A tyrosine on a loop, with a serine close by at the start of a helix, marks the site on this target, a DUF1987 domain-containing protein from a Bacteroidota bacterium. The sequence used may be just one domain of it.

Target: MAFHLSPTLHTPEMRLSTADNRLVLRGVCFPENSLELFRPLRTYLEENLSALLLKPLEVYVELSYINSSSQRELYRLLYDFLQKGGQVKLIIYEGEEDDELEDLRHVVHGLEHLSGITVEYRPGHYGEPASSPSA

Starting binder, a 93-residue minibinder: SEEEFKELEKLMKEMEKEIDKMMEEGGLEELEKAIFEIYVVVRKLEESGEMAPKLAKKFERFLLRQLRKVTYEINKDFHPEFFEKEVGISLNQ

Structure prediction before any mutation:
């Protein structure tokens, strides 16, 4: 079972796999309305919560830019999941530009002290997901 | 080519000064959106071939840097304690 939104010039690719406990956000994130962008993802996560609680949710973020309201919505998404007993392994790709993830580091500061989350920064890029990443 | 890059650098310096002034005046979310729309236009000009890729990427990088500056100021006023109270988490350290 999977959730997938294709990227646009204003919004990232969003992919959530319950089989792999994996959330992937890639691209640029400046929707007209951040609440509306994140609502389908939040709904899918809530509808599949019991499955997603079985092991840590791996969250891969490779965003060249994310605007102010979307930072708050990403924070809310992860916070709500942690409060419902979830565990998160947050992996942030730094990109090639020194300052591309500066805003994400600011937002993540409020999350990294919560129970159930670890944060890792990686160089390079998230590889394109295989259609069946299980094994 | 070299003249175009010099002209772009002059424009970027003038834009940065204007953006800094506008940030002091408030309306930060409107400014964030305005800068992003310019960024989208530049990407479209690059994709259409109307703007040379090296020139477009230099301007795109500048615009994203300005965006991050504005975005930081917007969220600087969004304290984790306000967000935590709404969703019931402790204040950060």
């Amino acid at each position: 079972m999977a959730f997938h939104l294709s990227p646009t010039l204003h919004t990232p690719e969003m992919r959530l796999s319950t089989a792999d406990n994996r959330l992937v956000l890639r691209g640029v994130c400046f929707p007209e309305n951040s609440l509306e962008l994140f609502r389908p993802l939040r709904t899918y996560l809530e509808e599949n919560l019991s499955a997603l609680l079985l092991k840590p949710l791996e969250v891969y973020v490779e965003l060249s830019y994310i605007n102010s309201s979307s930072q708050r919505e990403l924070y809310r998404l992860l916070y709500d999941f942690l409060q419902k007993g979830g565990q998160v392994k947050l992996i942030i790709y730094e990109g090639e530009e020194d300052d591309e993830l500066e805003d994400l580091r600011h937002v993540v500061h409020g999350l990294e002290h919560l129970s159930g989350i670890t944060v890792e920064y990686r160089p390079g890029h998230y590889g394109e997901p295989a259609s069946s990443p299980s094994a | 080519s070299e003249e175009e890059f010099k002209e772009l650098e002059k424009l970027m310096k003038e834009m940065e000064k204007e953006i800094d002034k506008m940030m002091e005046e408030g309306g930060l979310e409107e400014l964030e959106k305005a800068i992003f729309e310019i960024y989208v236009v530049v990407r479209k000009l690059e994709e259409s071939g109307e703007m040379a890729p090296k020139l477009a990427k230099k301007f795109e990088r500048f615009l994203l840097r300005q965006l991050r500056k504005v975005t930081y100021e917007i969220n600087k006023d969004f304290h984790p304690e306000f967000f935590e109270k709404e969703v019931g988490i402790s204040l950060n350290q």

The binder meets the target's Tyr65 and Ser68 with its second and third helices. The second also lies against the target's Leu9, His10 and Phe30, while the third passes Asp99 and His106. Every structure and every change in binding here is a prediction, and nothing has been measured. Each round mutates the incumbent, the best binder so far, and is compared with it.

What does arginine in place of Tyr72, on the third helix, do? The variant underperforms in silico. The tyrosine rests against the target's His106, whereas arginine turns to form salt bridges with Asp99 and Glu102. The binder's Glu32 also loses its hydrogen bonds to the target's Ser68, so the new charge pairs seem not to repay what they displace.

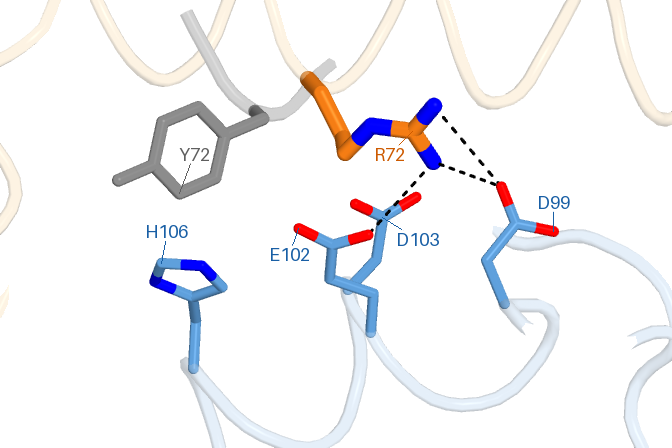
Arginine in place of Tyr72 near the target's Asp99, Glu102 and His106, with the old side chain gray, the new one orange and target residues blue. These views use one predicted model apiece and draw its polar contacts as dashes; the text goes by what most predictions agree on, which may be fewer bonds.

How do arginine in place of Glu32, histidine in place of Arg65 and leucine in place of Ile74 fare together? They are far inferior by the score. Glu32, on the second helix, hydrogen-bonds to the target's Tyr65 and to both side chain and backbone of Ser68. Of these bonds, arginine keeps only that to the serine side chain. His65 bonds to the target's Asp99 and Leu74 only grazes Ser68, so the blame cannot be divided.

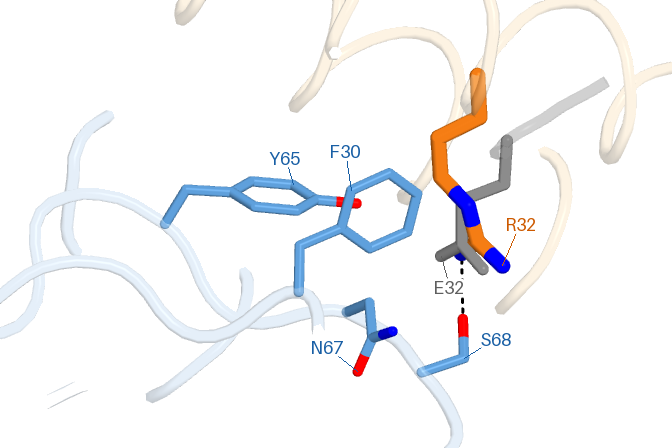
Arginine in place of Glu32, with the target's Phe30, Tyr65, Asn67 and Ser68.

What about phenylalanine in place of Lys33, isoleucine in place of Thr71 and leucine in place of Ile74? This set underperforms badly in silico. Phe33 still touches the target's Phe30, but Ile71 has no hydroxyl to bond with Tyr65, and Leu74 leaves Ser68. The binder's Glu32 loses that serine too, suggesting a disturbed polar center.

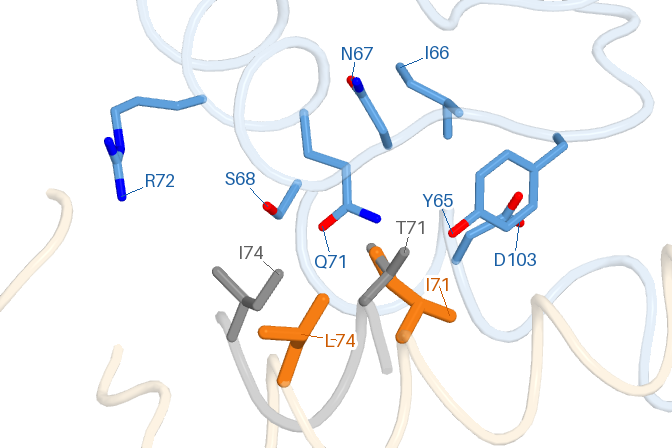
Isoleucine in place of Thr71 and leucine in place of Ile74, around the target's Tyr65, Asn67 and Ser68.

And serine in place of Thr71, alone? The score is about level. The hydroxyl now bonds to the target's Gln71, while the backbone of the binder's Leu67 picks up Tyr65. That exchange may explain the tolerance, but threonine stays.

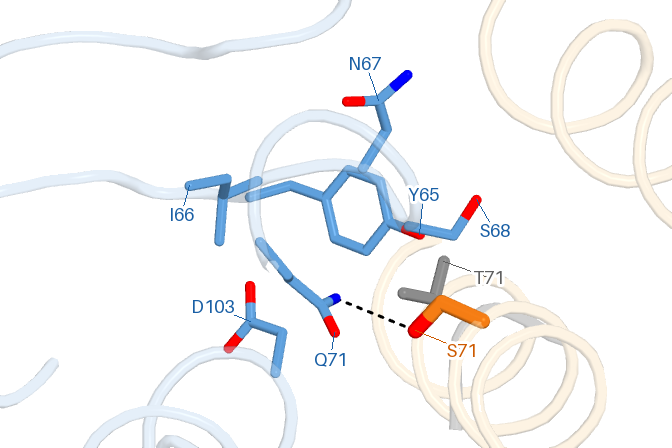
Serine in place of Thr71, near the target's Tyr65, Ser68 and Gln71.

What follows from lysine in place of Glu32, histidine in place of Phe36 and glutamate in place of Arg68? The result is far inferior by the score, and the binder docks differently. Lys32 loses steady contact, and His36 keeps only the target's His10. Glu68 takes over the bonds Glu32 made to the target's Tyr65 and Ser68, hinting that this spot attracts a carboxylate.

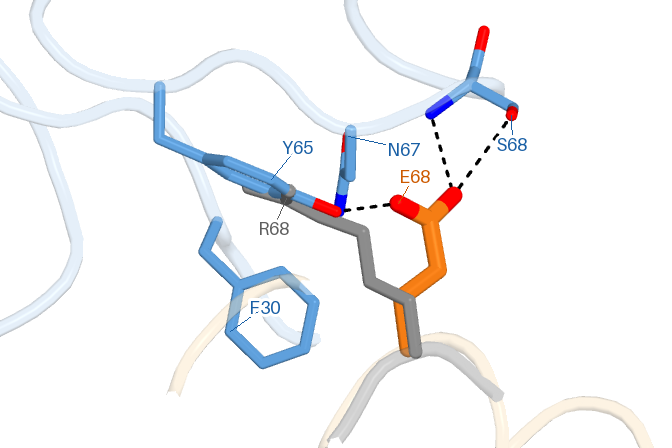
Glutamate in place of Arg68 by the target's Phe30, Tyr65, Asn67 and Ser68, with the old binder laid onto the new pose.

Does tyrosine in place of Phe36, on the second helix, matter? It performs about equally in silico. Phenylalanine nestles among the target's His10, Val28, Phe30 and Tyr65. Tyrosine gives up Val28 and Tyr65 but hydrogen-bonds to His10, apparently an even trade, and is not kept.

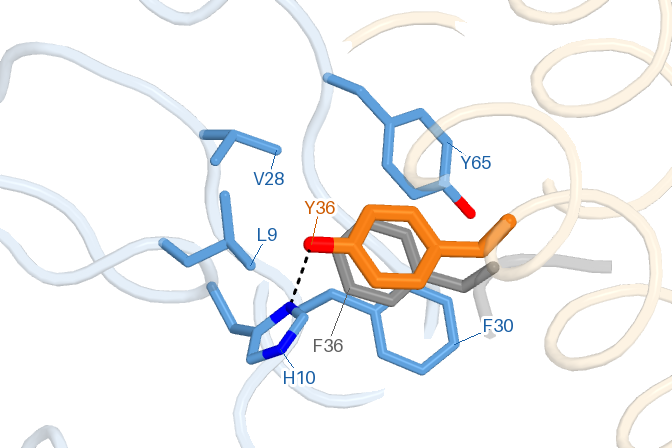
Tyrosine in place of Phe36, among the target's His10, Val28, Phe30 and Tyr65.

What comes of phenylalanine in place of Tyr72, tryptophan in place of Phe78 and lysine in place of Ile89? The trio outperforms in silico and becomes the incumbent. Phe72 keeps the target's His106. At the end of the third helix, the broader ring of Trp78 adds the target's Tyr75 and His106 to the existing Arg72 contact. Lys89, in a loop, makes no lasting contact, and the binder's Lys33 gains a salt bridge to the target's Glu32. Wider aromatic packing is a plausible cause, though no mutation is isolated.

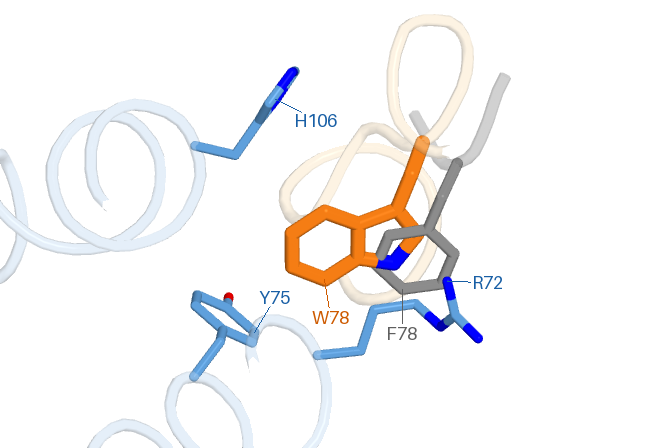
Tryptophan in place of Phe78, with the target's Arg72, Tyr75 and His106.

How does the new incumbent take phenylalanine in place of Glu32, threonine in place of Leu67 and phenylalanine in place of Glu84? It underperforms severely in silico, and no reliable pose emerges. The original residues all touch the target: Glu32 at Tyr65 and Ser68, Leu67 at Tyr65, and Glu84 at Tyr75 and Tyr79. What their replacements do cannot be read.

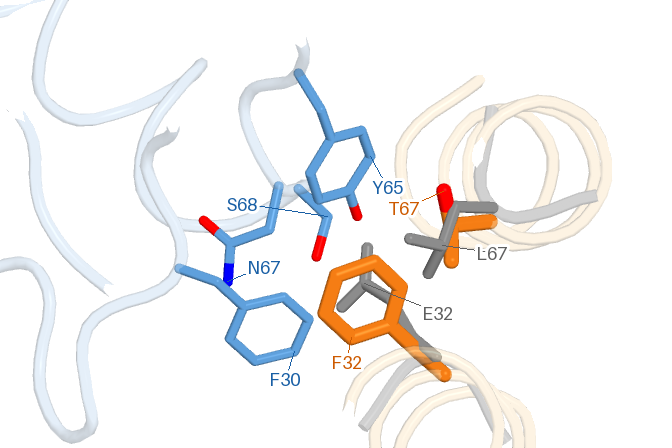
Phenylalanine in place of Glu32 and threonine in place of Leu67, laid onto the earlier pose by the target's Tyr65 and Ser68.

What happens with just glutamine in place of Glu32? By the score, it is far inferior. Glutamine has nearly the same shape and keeps the target's Phe30 and Tyr65, yet loses its hold on Ser68. A carboxylate can accept hydrogen bonds from both a hydroxyl and an exposed backbone NH at the start of a helix, and the neutral amide is probably a poor substitute.

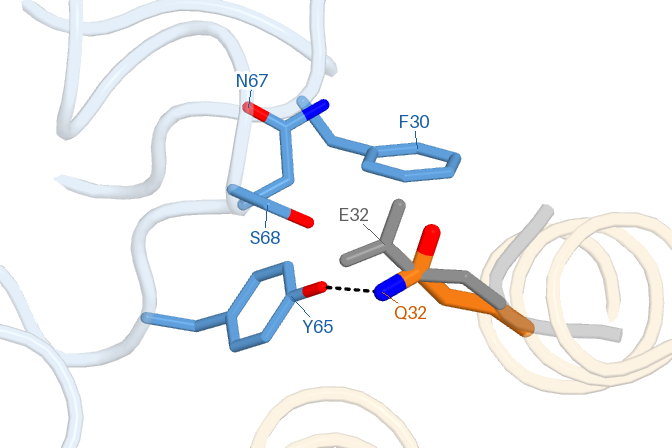
Glutamine in place of Glu32, beside the target's Phe30, Tyr65 and Ser68.

Where do glutamine in place of Arg43, asparagine in place of Ile74 and tyrosine in place of Asn75 lead? They underperform heavily in silico, leaving the pose uncertain. In the incumbent, Arg43 only brushes the target's Leu9, Ile74 leans on Ser68, and Asn75 bonds to Gln71, Arg72 and the Ser68 backbone. Losing that compact polar anchor is a reasonable but untested explanation.

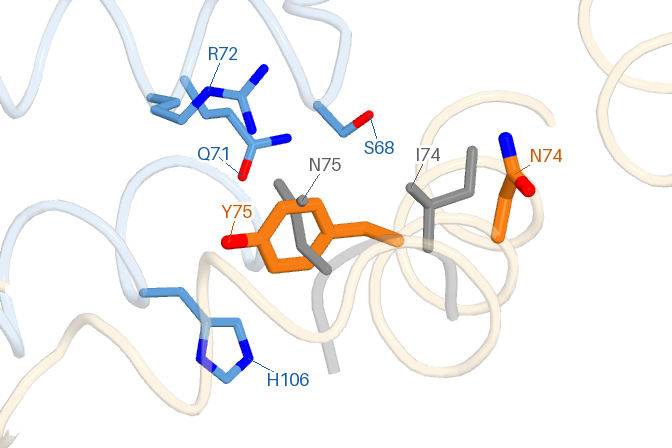
Tyrosine in place of Asn75 and asparagine in place of Ile74, with the target's Ser68, Gln71 and Arg72.

What is the effect of asparagine in place of Arg68, on the third helix? The variant is much inferior by the score. Arginine reaches the backbone of the target's Ser64 and lies along the acidic Asp99 and Glu100, pairing with the former. Asparagine hardly reaches the surface, and the binder's Glu32 again loses the target's Ser68. Length and positive charge may both help seat the binder.

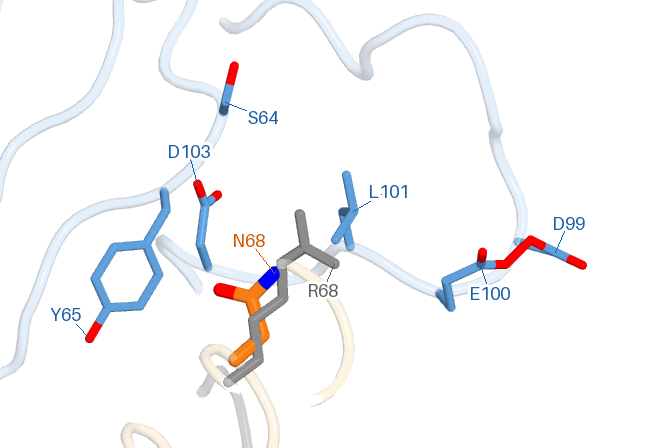
Asparagine in place of Arg68, near the target's Ser64, Asp99 and Glu100.

What if methionine is put in place of each of Glu32, Glu47 and Pro80? In silico, the design underperforms by a wide margin. Met32 touches the target's Phe30 but bonds to neither Tyr65 nor Ser68. Met47 stays marginal at Leu9, and Met80 drops the proline's contact with Gly110. The glutamine result suggests that losing Glu32 could suffice.

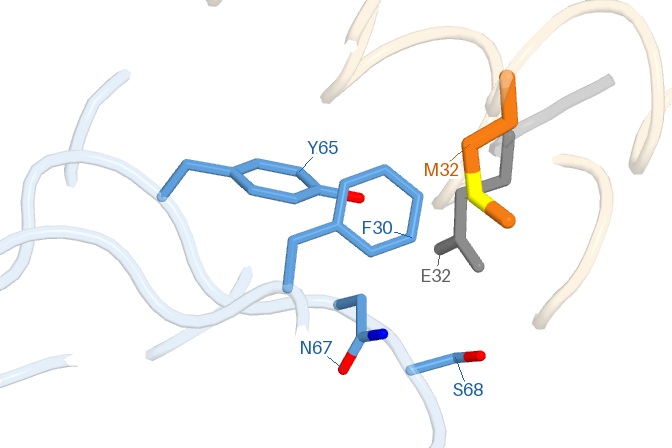
Methionine in place of Glu32, with the target's Phe30, Tyr65 and Ser68.

How does tryptophan in place of Tyr39, on the second helix, compare? It roughly ties in silico and is set aside. The tyrosine skims the target's Ser64, while tryptophan lies against Val28, Ser64 and Tyr65. However, the binder's Val40 loses the target's His10, and its Arg68 the Asp99 salt bridge, perhaps cancelling the gain.

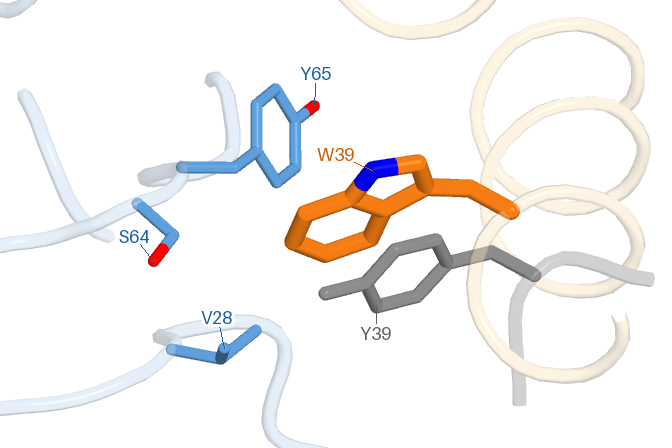
Tryptophan in place of Tyr39, by the target's Val28, Ser64 and Tyr65.

And tyrosine in place of His79, in the loop after the third helix? This mutation is superior by the score and joins the incumbent. Histidine has no stable partner, but tyrosine hydrogen-bonds to the target's Gln71 and sits against it and His106. A longer ring with a polar tip seems to suit this spot, even though the binder's Arg68 loses its salt bridge to the target's Asp99.

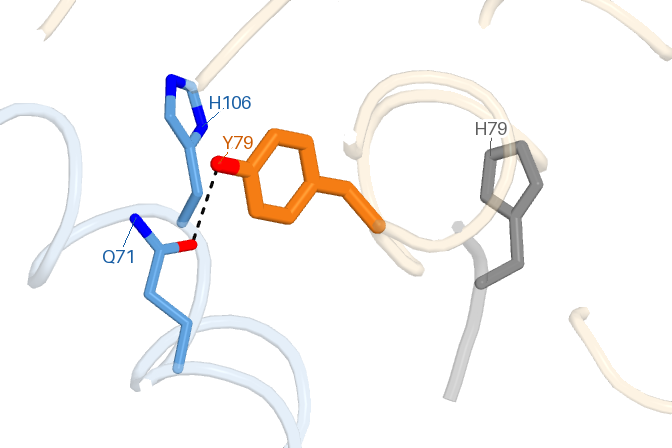
Tyrosine in place of His79, with the target's Gln71 and His106.

What do glutamate in place of Phe36, aspartate in place of Glu37 and glycine in place of Val87 bring? The score is essentially unchanged, and the incumbent stands. The pose shifts, with Glu36 bonding to the target's Tyr65 and Asn67 as the binder's Glu32 and Thr71 release that tyrosine. Asp37 loses the bond to the target's His10, and position 87 remains out of contact. The new carboxylate may compensate for the lost ring.

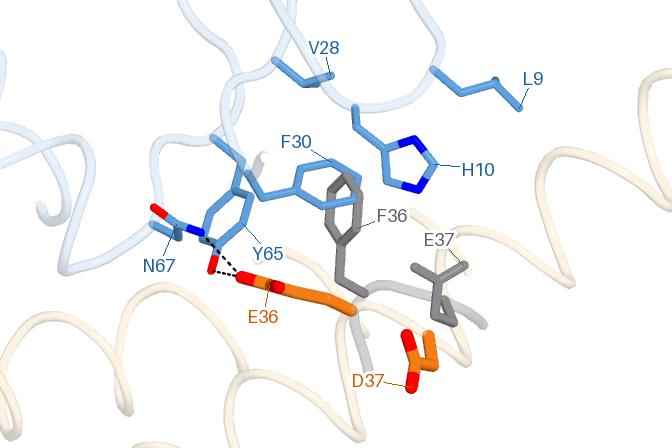
Glutamate in place of Phe36 and aspartate in place of Glu37, near the target's His10, Phe30, Tyr65 and Asn67.

How about tyrosine in place of Lys33, on the second helix? It underperforms in silico. Lysine lies against the target's Phe30 and pairs its charge with the target's Glu32. Tyrosine scarcely meets Phe30 and cannot form the salt bridge, which likely explains the drop.

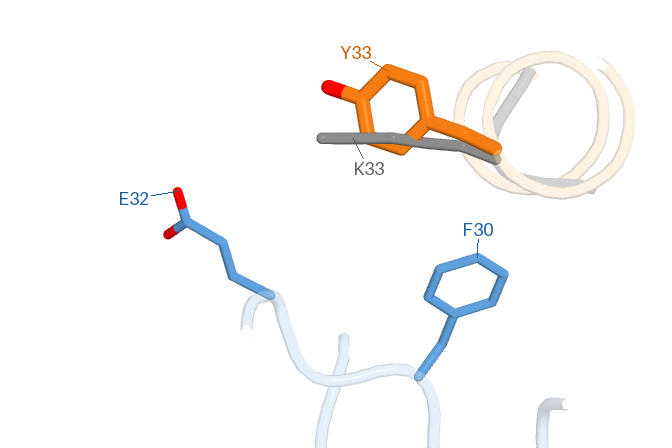
Tyrosine in place of Lys33, beside the target's Phe30 and Glu32.

What results from histidine in place of Tyr39, methionine in place of Trp78 and leucine in place of Tyr79? The combination is greatly inferior by the score, and the pose moves. His39 has no consistent contact, Met78 keeps the target's Arg72 but loses Tyr75, and Leu79 keeps His106 but loses Gln71. This fits a role for the rings at 78 and 79 without separating their contributions.

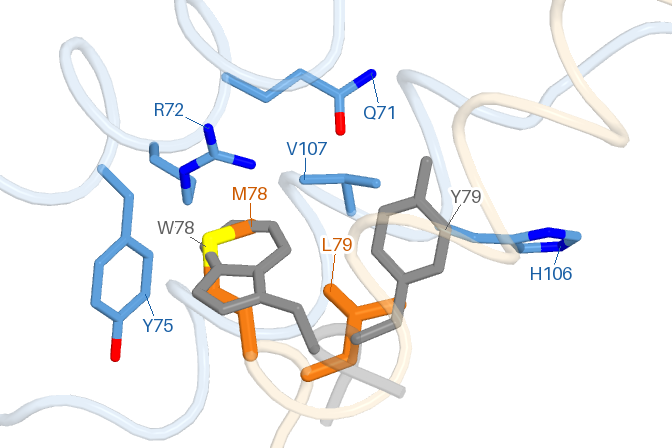
Leucine in place of Tyr79 and methionine in place of Trp78, with the target's Gln71, Arg72, Tyr75 and His106.

Does tyrosine in place of Phe83, on the fourth helix, make a difference? The two designs are about even in silico, so phenylalanine remains. Neither ring holds on to the target here, which presumably leaves the hydroxyl little to do.

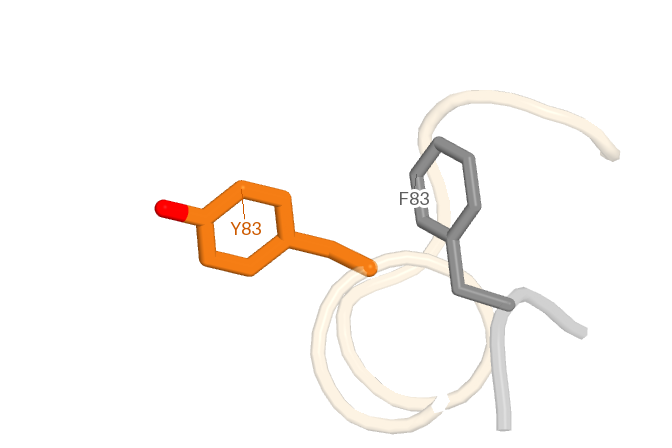
Tyrosine in place of Phe83, with the old binder laid onto the new pose and no target residue close enough to draw.

The best design overall carries Phe72, Trp78, Tyr79 and Lys89. It outperforms the start in silico, and its interface is modelled with confidence.

Final binder: SEEEFKELEKLMKEMEKEIDKMMEEGGLEELEKAIFEIYVVVRKLEESGEMAPKLAKKFERFLLRQLRKVTFEINKDWYPEFFEKEVGKSLNQ

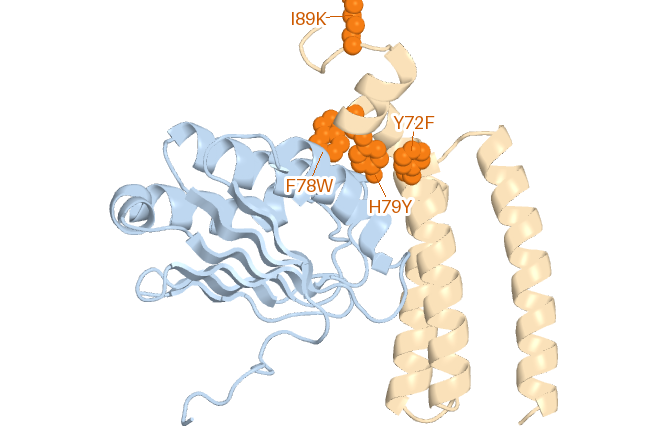
The whole final complex, with the target pale blue, the binder pale orange and the side chains that differ from the start as orange spheres.

The predictions favor a binder with glutamate at 32, facing the target's Tyr65 and Ser68, and a long, basic arginine at 68, reaching the Ser64 backbone. They favor lysine at 33 for the target's Phe30 and Glu32, and either threonine or serine at 71. Ile74 and Asn75 look worth keeping, though they change only alongside other mutations. Aromatic side chains are preferred around the target's Gln71, Arg72, Tyr75 and His106: phenylalanine at 72, tryptophan at 78 and, with the most direct support, tyrosine at 79. Positions 36, 39 and 83 allow some latitude. The predictions argue against removing the carboxylate at 32, shortening Arg68, putting a ring at 33 or trading the ring at 72 for salt bridges.